Biochemist: The target is a GAD-like domain-containing protein from Actinomyces.

Target sequence: MRMSKEEWHQGWLHATPEWVDANMDDLVEEGYAPMGVGHPVTQEHVGYFGGVLPASVLHLWRRFGFEGFGQGRWWFTDPFRWAPVVDAWLEGTPVPFPSQRWWCLARNATGDMELWGEVSGPALTVDPVMGWVRPHAGRAARMSDPVMRERLGATTLASPRRRTWTTTTRVCWWPTGPSSTWGCWGLTRSTG

Starting minibinder: MREYKRELINIFLEYDAEEDKLKDEHLAKEGSIKSKAYKEARDELIRKYSERLREFMEEWRRRQ

Structure prediction before any mutation:
């Protein structure tokens, strides 16, 4: 059922479950149909993450589980299963936030990951094609606002990460090393 | 490698700060960040930082 403009605004002001659902309904209508292959959220997830993640994230987990969308273009990621991947990416990375656990909540088809820090919220993304860990200090700063935290929980799941560099021609990345054989790796446009 | 990652992180922190400033300016002027003007300015900011990242990676390569 579609929300009126006023209902949307009121839902946004308070980050209501109806507004959270509407964001995902919009995404589904844009061609990100659920694939029907996700596994359900468990009591272990609810028990651990109920005090860690915003209620908006848990709400969407209950509705969809750890589902794939748009024929694999976007995934709600089970943070327990992906913890070793996150740990590997963050090992040796001078993350510019206080020490904390980081959890992958979502990923796209090229493996870009949205990470949620237990203190800093959705303040890290991983770009595996370039080998980058990107901080988002502005997002971290908004975690002290409970409504903004809920909004960011919802949009982390409902707003698929599109590669910024994929809207341009090419990004060259040079392997590190002393050799003159370094070259330009063409990054082809990912499908959107 | 720790130094490489730290300098890279700092470049992205600068980008994040500039992107936030750009959003705030357009919200103040236009009440939204959905305009063509905002999107063009953000794309220019991305091009600026793409070049800076390229230069950084070239400089780092020369240190090796």
């Amino acid at each position: 059922m579609r929300m009126s403009k006023e209902e949307w605004h009121q839902g946004w002001l308070h980050a209501t479950p109806e507004w959270v659902d509407a964001n995902m309904d919009d995404l589904v209508e844009e061609g990100y149909a659920p694939m029907g292959v996700g596994h359900p959220v468990t009591q272990e997830h609810v028990g651990y993450f109920g005090g860690v993640l915003p209620a908006s994230v848990l709400h969407l987990w209950r509705r969809f589980g750890f589902e794939g969308f748009g024929q694999g273009r976007w995934w709600f990621t089970d943070p327990f299963r992906w913890a070793p991947v996150v740990d590997a990416w963050l090992e040796g990375t001078p993350v510019p936030f206080p020490s904390q656990r980081w959890w992958c909540l979502a990923r796209n088809a090229t493996g870009d990951m949205e990470l949620w820090g237990e203190v800093s919220g959705p303040a890290l993304t991983v770009d595996p094609v370039m080998g980058w860990v990107r901080p988002h200090a502005g997002r971290a700063a908004r975690m002290s606002d409970p409504v903004m935290r809920e909004r960011l929980g919802a949009t982390t799941l409902a707003s698929p990460r599109r590669r910024t560099w994929t809207t341009t021609t090419r990004v060259c990345w040079w392997p590190t090393g002393p050799s003159s054989t370094w070259g330009c790796w063409g990054l082809t446009r990912s499908t959107g | 490698m720790r130094e490489y990652k730290r300098e890279l992180i700092n470049i992205f922190l600068e980008y994040d700060a500039e992107e936030d400033k750009l959003k705030d300016e357009h919200l103040a002027k236009e009440g939204s960040i959905k305009s063509k003007a905002y999107k063009e300015a953000r794309d220019e900011l991305i091009r600026k930082y793409s070049e800076r990242l390229r230069e950084f990676m070239e400089e780092w390569r020369r240190r090796q």

Structural biologist: The structures, and whether each change helps or hurts binding, are computed predictions that no measurement has confirmed.

Biochemist: The first design changes the binder by I9→S, D16→E and E58→K. In helix 1, I9 rests against target P94, P96 and P135, while D16 touches H136 and hydrogen-bonds to the backbone of A137 and G138. E58, in helix 2, has no regular partner. What happens?

Structural biologist: The predicted effect is strongly negative, with no reliable binding pose. Serine probably covers the prolines poorly, and the longer glutamate may misplace the backbone bonds. The starting design remains the reference.

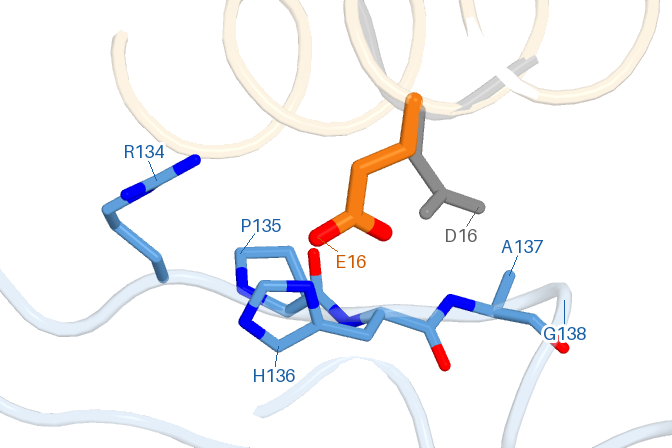
D16→E overlaid on the reference pose near target H136, A137 and G138, with the old side chain gray, the new one orange and target residues blue. The close-ups each come from a single predicted structure, whose polar contacts are dashed; some don't hold up in repeat predictions, and the text doesn't count them.

Biochemist: What about Y4→M, F12→N and D16→V, all in helix 1? Y4 has no consistent contact, F12 lies against target W132, R134 and P135, and D16 holds the A137–G138 backbone.

Structural biologist: This is predicted to destabilize the complex severely, leaving its arrangement uncertain. Asparagine lacks the broad nonpolar ring, and valine's side chain cannot hydrogen-bond. Either loss could be responsible.

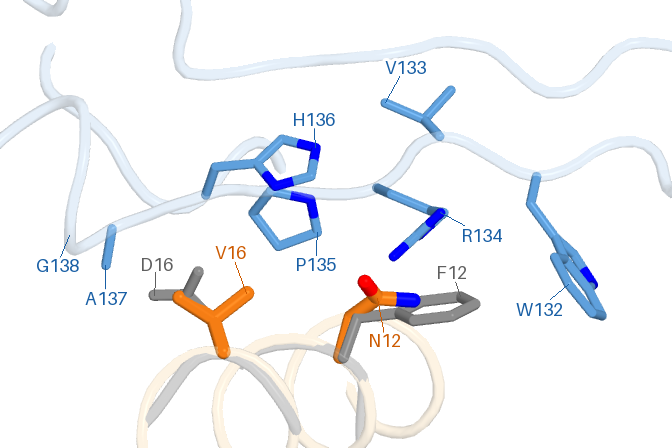
F12→N and D16→V overlaid on the reference pose along target W132 through G138.

Biochemist: Suppose we combine F12→Y with L13→F. L13 sits beside F12 and touches target P96 and P135.

Structural biologist: By the model, it is far less likely to bind, and no clear pose emerges. Both side chains grow, so crowding around target P135 is plausible.

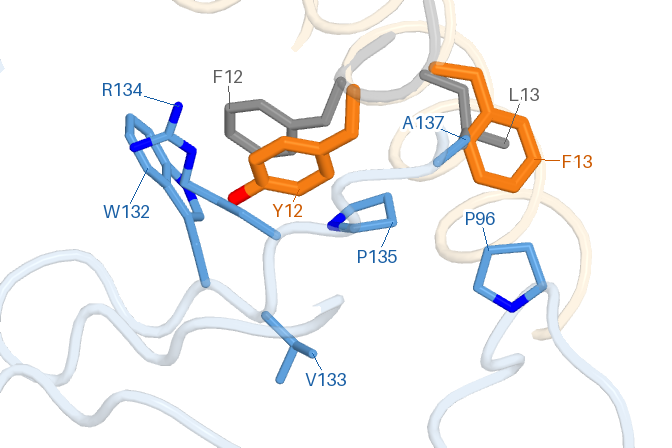
F12→Y and L13→F overlaid on the reference pose near target P96, W132 and P135.

Biochemist: How do L8→T and S50→E fare? L8, in helix 1, leans on target W132, and S50, in helix 2, only grazes W165.

Structural biologist: The predicted effect is positive, and this becomes the reference. T8 keeps the W132 contact. E50 lies along target W165, T166 and T167, hydrogen-bonding to both the backbone and side chain of T166. Binder Y4 also engages target M130, G131 and W132, although the K5–P94 and D16–H136 contacts go. Glutamate's reach toward the threonines probably helps, but neither substitution appears alone.

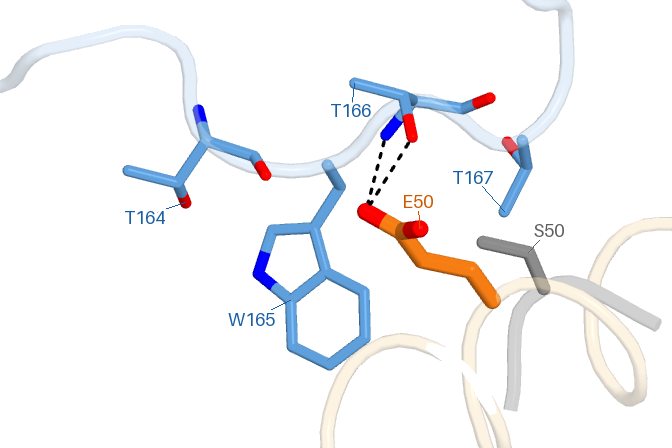
S50→E beside target W165, T166 and T167.

Biochemist: On that background, take R6→Y, T8→F and Y49→I. R6 in helix 1 touches target P94, T8 touches W132, and Y49 in helix 2 touches W165.

Structural biologist: The design is much less likely to bind, by the model, and cannot be placed reliably. The new rings may crowd helix 1's contacts, while isoleucine offers target W165 less surface.

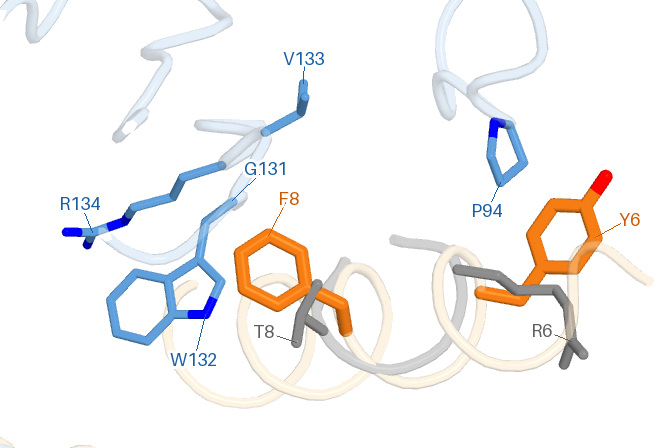
T8→F and R6→Y overlaid on the reference pose near target W132 and P94.

Biochemist: And Y4→N with D16→Q? Y4 now touches target G131 and W132, hydrogen-bonding to W132 and the M130 backbone. D16 forms a salt bridge with target R134 and bonds to the A137 backbone.

Structural biologist: The pair is predicted to destabilize the complex greatly, with no dependable pose. Asparagine is probably too short to replace tyrosine, and neutral glutamine cannot form the salt bridge.

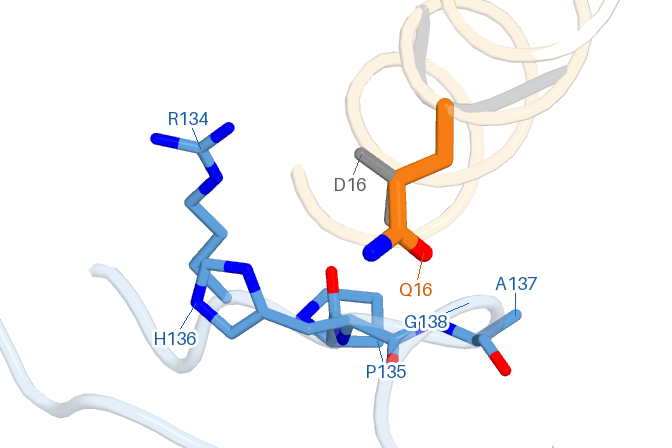
D16→Q overlaid on the reference pose near target R134 and A137.

Biochemist: Consider F12→Y with E50→I. In this reference F12 reaches target W165 as well as W132, R134 and P135, and E50 bonds to T166.

Structural biologist: The predicted effect is sharply negative, and the docking is unresolved. Isoleucine cannot make glutamate's hydrogen bonds, and tyrosine's hydroxyl may fit poorly where phenylalanine sits.

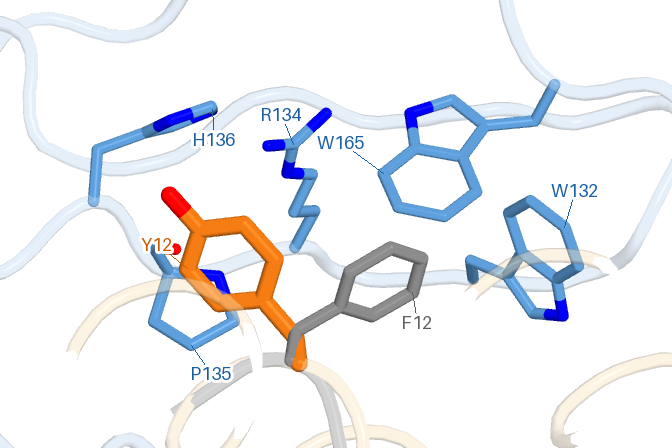
F12→Y overlaid on the reference pose among target W132, R134, P135 and W165.

Biochemist: What do T8→A and F12→M do? Both original residues touch target W132.

Structural biologist: They make binding far less likely, by the model, and give no trustworthy pose. I suspect that a smaller residue at 8 and a flexible chain at 12 support that tryptophan less well.

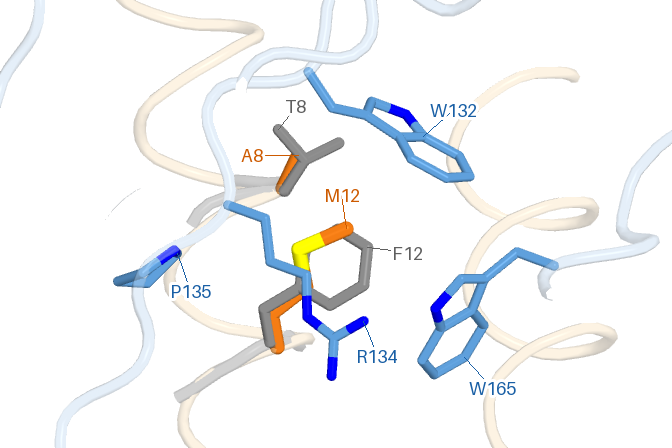
F12→M and T8→A overlaid on the reference pose near target W132 and W165.

Biochemist: Another design has T8→S, R42→Y and L53→D. T8 meets target W132. In helix 2, R42 has no lasting contact, while L53 touches both W132 and W165.

Structural biologist: A large destabilization is predicted, without a settled pose. Putting a charge against two tryptophans is the likeliest cost, though losing threonine's methyl group could contribute.

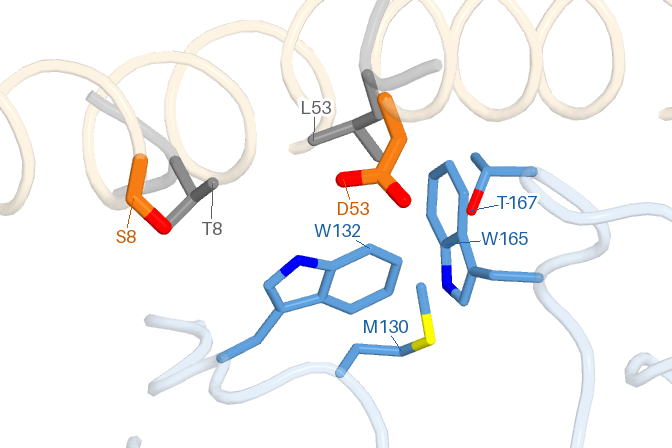
L53→D and T8→S overlaid on the reference pose near target W132 and W165.

Biochemist: How about Y4→F, F12→M and L53→I? All three original residues touch target W132. Y4 also bonds to the M130 backbone, and the other two reach W165.

Structural biologist: The predicted effect is heavily negative, and the binder shifts. F4, lacking the hydroxyl, loses tyrosine's hydrogen bonds and moves to target V171 and W173. M12 keeps phenylalanine's partners, but I53 loses W165. Binder R2 and K5 release the backbone of target G92 and W89, while K5 gains P94 and D16 gains H136. Tyrosine's bonds may help hold the helix in position.

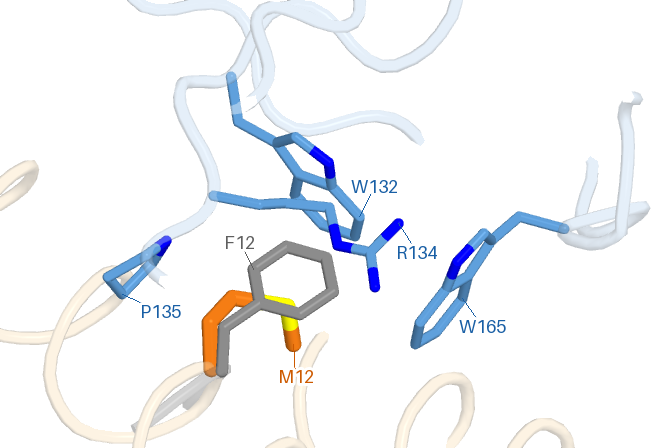
F12→M among target W132, R134, P135 and W165.

Biochemist: Now take R2→K, F12→A and R54→I. R2, in the loop before helix 1, touches target G92 and bonds to its backbone. F12 spans the two tryptophans, and R54 in helix 2 just brushes T167.

Structural biologist: By the model, binding becomes much less likely, with no convincing pose. Alanine presumably leaves a hollow where the ring was, although the other substitutions may share the blame.

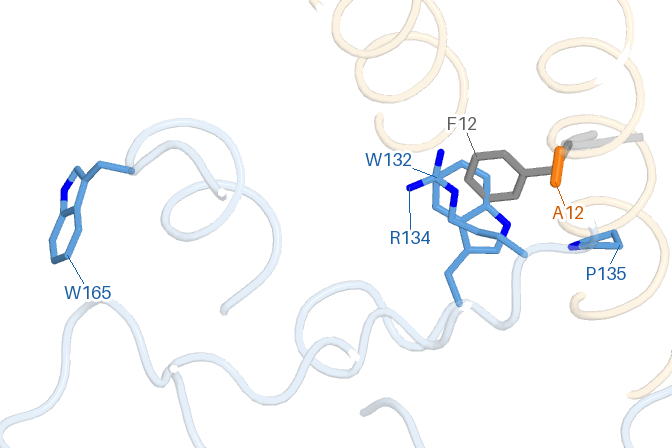
F12→A beside target W132, R134, P135 and W165.

Biochemist: What if F12→Y accompanies M57→K? M57, in helix 2, lies against target M130 and W132, the tryptophan that F12 also touches.

Structural biologist: That is predicted to destabilize the complex substantially, and the pose is undetermined. Both substitutions bring polar groups toward largely nonpolar contacts, which may explain it.

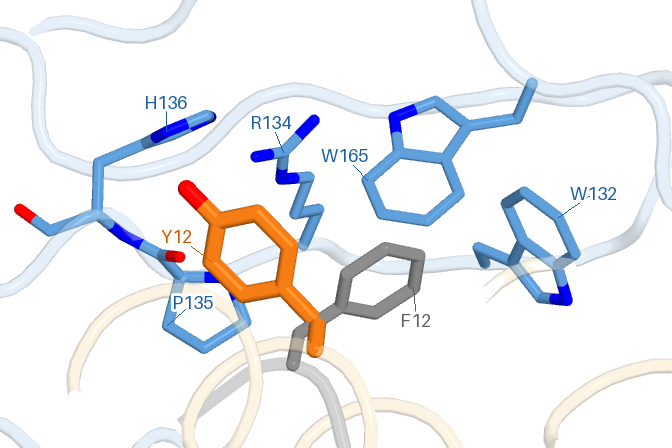
F12→Y overlaid on the reference pose near target W132, P135 and W165.

Biochemist: And Y4→D with T8→Y? Y4 lies along target M130 through W132, and T8, a helical turn away, shares W132.

Structural biologist: The predicted effect is very negative, with no credible placement. Aspartate lacks tyrosine's reach and flat surface, and a ring at 8 apparently cannot make up for that.

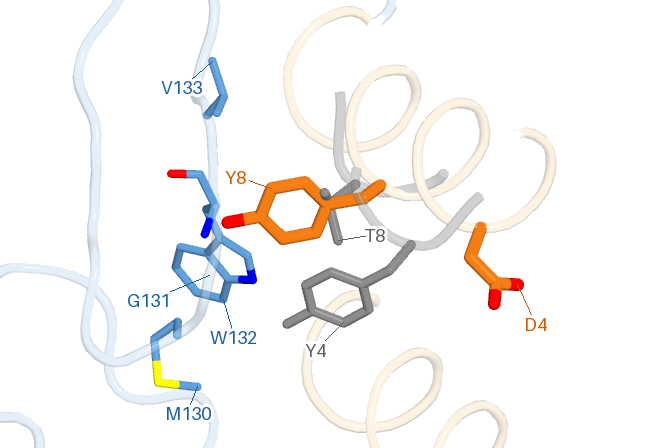
T8→Y and Y4→D overlaid on the reference pose along target M130 through V133.

Biochemist: Consider R2→A and K5→L. R2 bonds to the target's G92 backbone. K5, in helix 1, touches W89, T93 and V133, hydrogen-bonding to T93 and the W89 backbone.

Structural biologist: The predicted effect is essentially neutral, so the reference stands. A2 only skims target G92 and P94, while L5 keeps touching T93 and V133. The lost hydrogen bonds may be worth little, or leucine's nonpolar contact may offset them.

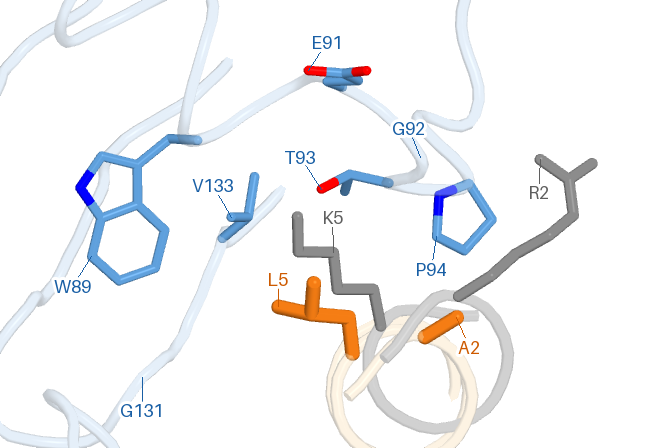
K5→L and R2→A near target W89, G92, T93 and V133.

Biochemist: What about R2→L and T8→W, where the original residues meet target G92 and W132 respectively?

Structural biologist: This design is far less likely to bind, by the model, and has no well-defined pose. Since R2 is replaceable in the previous design, tryptophan's bulk at 8 is the stronger suspect.

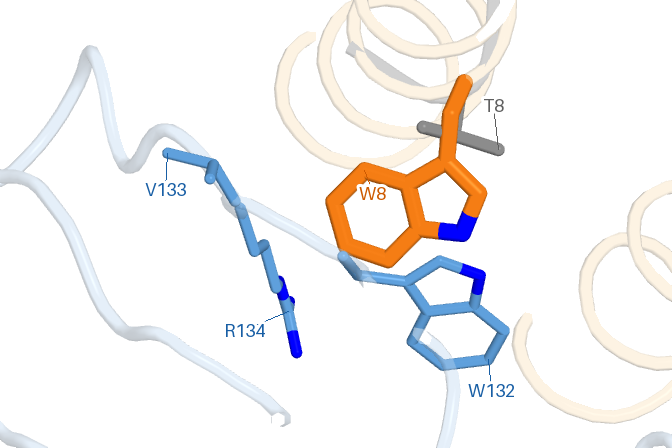
T8→W overlaid on the reference pose beside target W132, V133 and R134.

Biochemist: Suppose we make F12→Y, Y15→F and E50→W. F12 and Y15 on helix 1 and E50 on helix 2 all touch target W165, and E50 bonds to T166.

Structural biologist: The complex is predicted to be greatly destabilized, its geometry unclear. Tryptophan removes the carboxylate and may crowd target W165. Every design containing Y12 fares badly, though each carries other changes.

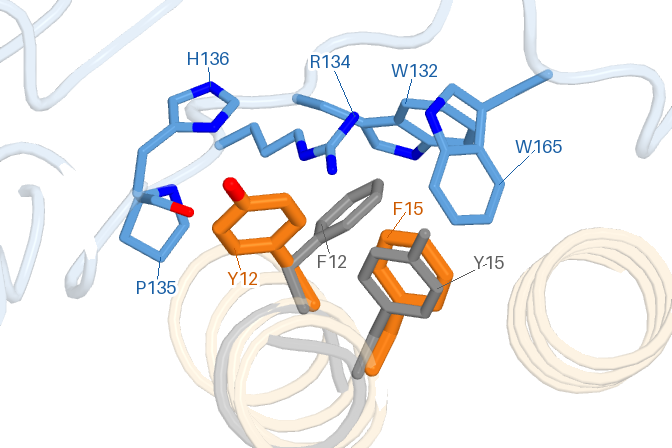
F12→Y and Y15→F overlaid on the reference pose near target W132 and W165.

Biochemist: How do K5→Q and R54→D fare? K5 bonds to target W89 and T93 and touches V133, while R54 hardly reaches T167.

Structural biologist: They are predicted to stabilize the complex, giving a new reference. Q5 makes only light contact with target T93, G131, V133 and W173. D54 rests on T167 and hydrogen-bonds to the backbones and side chains of T168 and T169. Binder R2 gains a bond to the target's E91 backbone, and binder W60 meets W173. A short carboxylate suits backbone amides and threonine hydroxyls, so D54 is the likelier contributor.

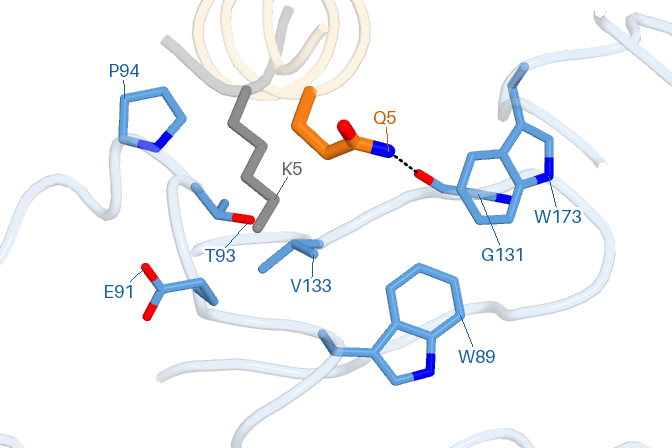
K5→Q near target W89, T93, G131, V133 and W173.

Biochemist: And D20→E, I33→L and D43→A? They lie in helix 1, the connecting loop and helix 2, and none of the original residues consistently touches the target in this reference.

Structural biologist: By the model, this design is more likely to bind, and all three are kept. E20 touches target G138 and forms a salt bridge with R142, while L33 and A43 stay clear. Binder Y4 trades target W173 for W174, D16 adds contact with A137 and D54 with T168, and W60 loses W173. Glutamate's extra length probably restores the charge pair that D20 makes in the starting design, though the other substitutions could act indirectly.

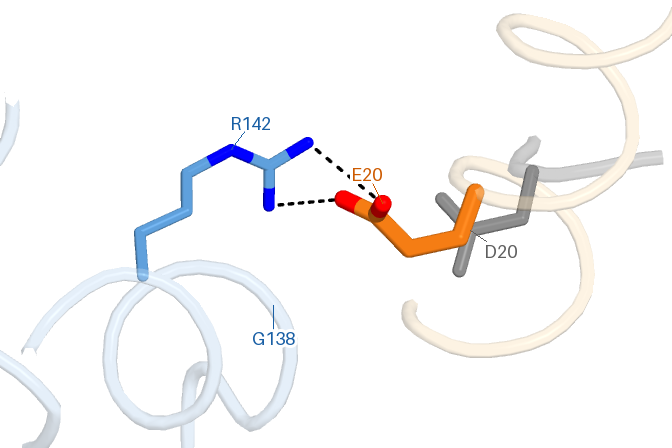
D20→E beside target G138 and R142.

Biochemist: Which design is best overall?

Structural biologist: That one, carrying K5→Q, L8→T, D20→E, I33→L, D43→A, S50→E and R54→D. It is predicted to be far more likely to bind than the starting design, with a confidently modelled interface.

Its sequence: MREYQRETINIFLEYDAEEEKLKDEHLAKEGSLKSKAYKEARAELIRKYEERLDEFMEEWRRRQ

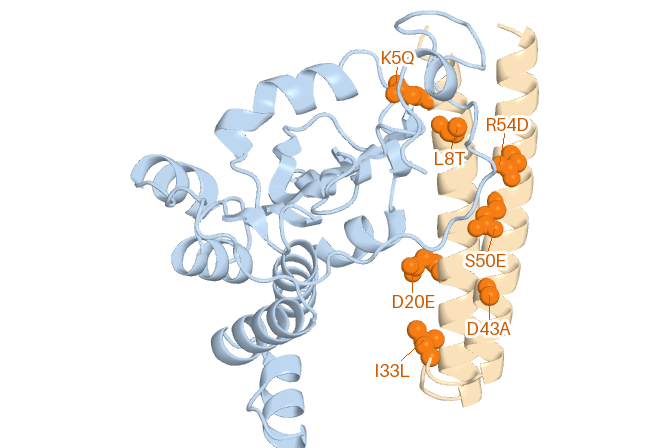
The whole final complex, with the target pale blue, the binder pale orange and side chains that differ from the start as orange spheres.

Biochemist: So what does this target want from a binder?

Structural biologist: The predictions favor a nonpolar center with polar anchors around it. Binder F12 and L53 span target W132 and W165. Compact T8 and M57 add to the cover of W132, and Y15, I46 and Y49 to that of W165. Aliphatic I9 and L13 lie on the target's prolines, while Y4 supplies a ring and hydrogen bonds at M130 through W132.

Around these, the predictions favor acidic side chains of suitable length: D16 at the target's A137–G138 backbone, E20 at R142, and E50 and D54 along the threonines from T166 to T168. Positions 2 and 5 look more forgiving.

Substitutions always come in groups, so individual roles are inferred. With that caution, the predictions argue against replacing Y4, F12 or D16, putting an aromatic ring or something smaller than threonine at 8, placing charge at 53 or 57, or removing the carboxylate at 50.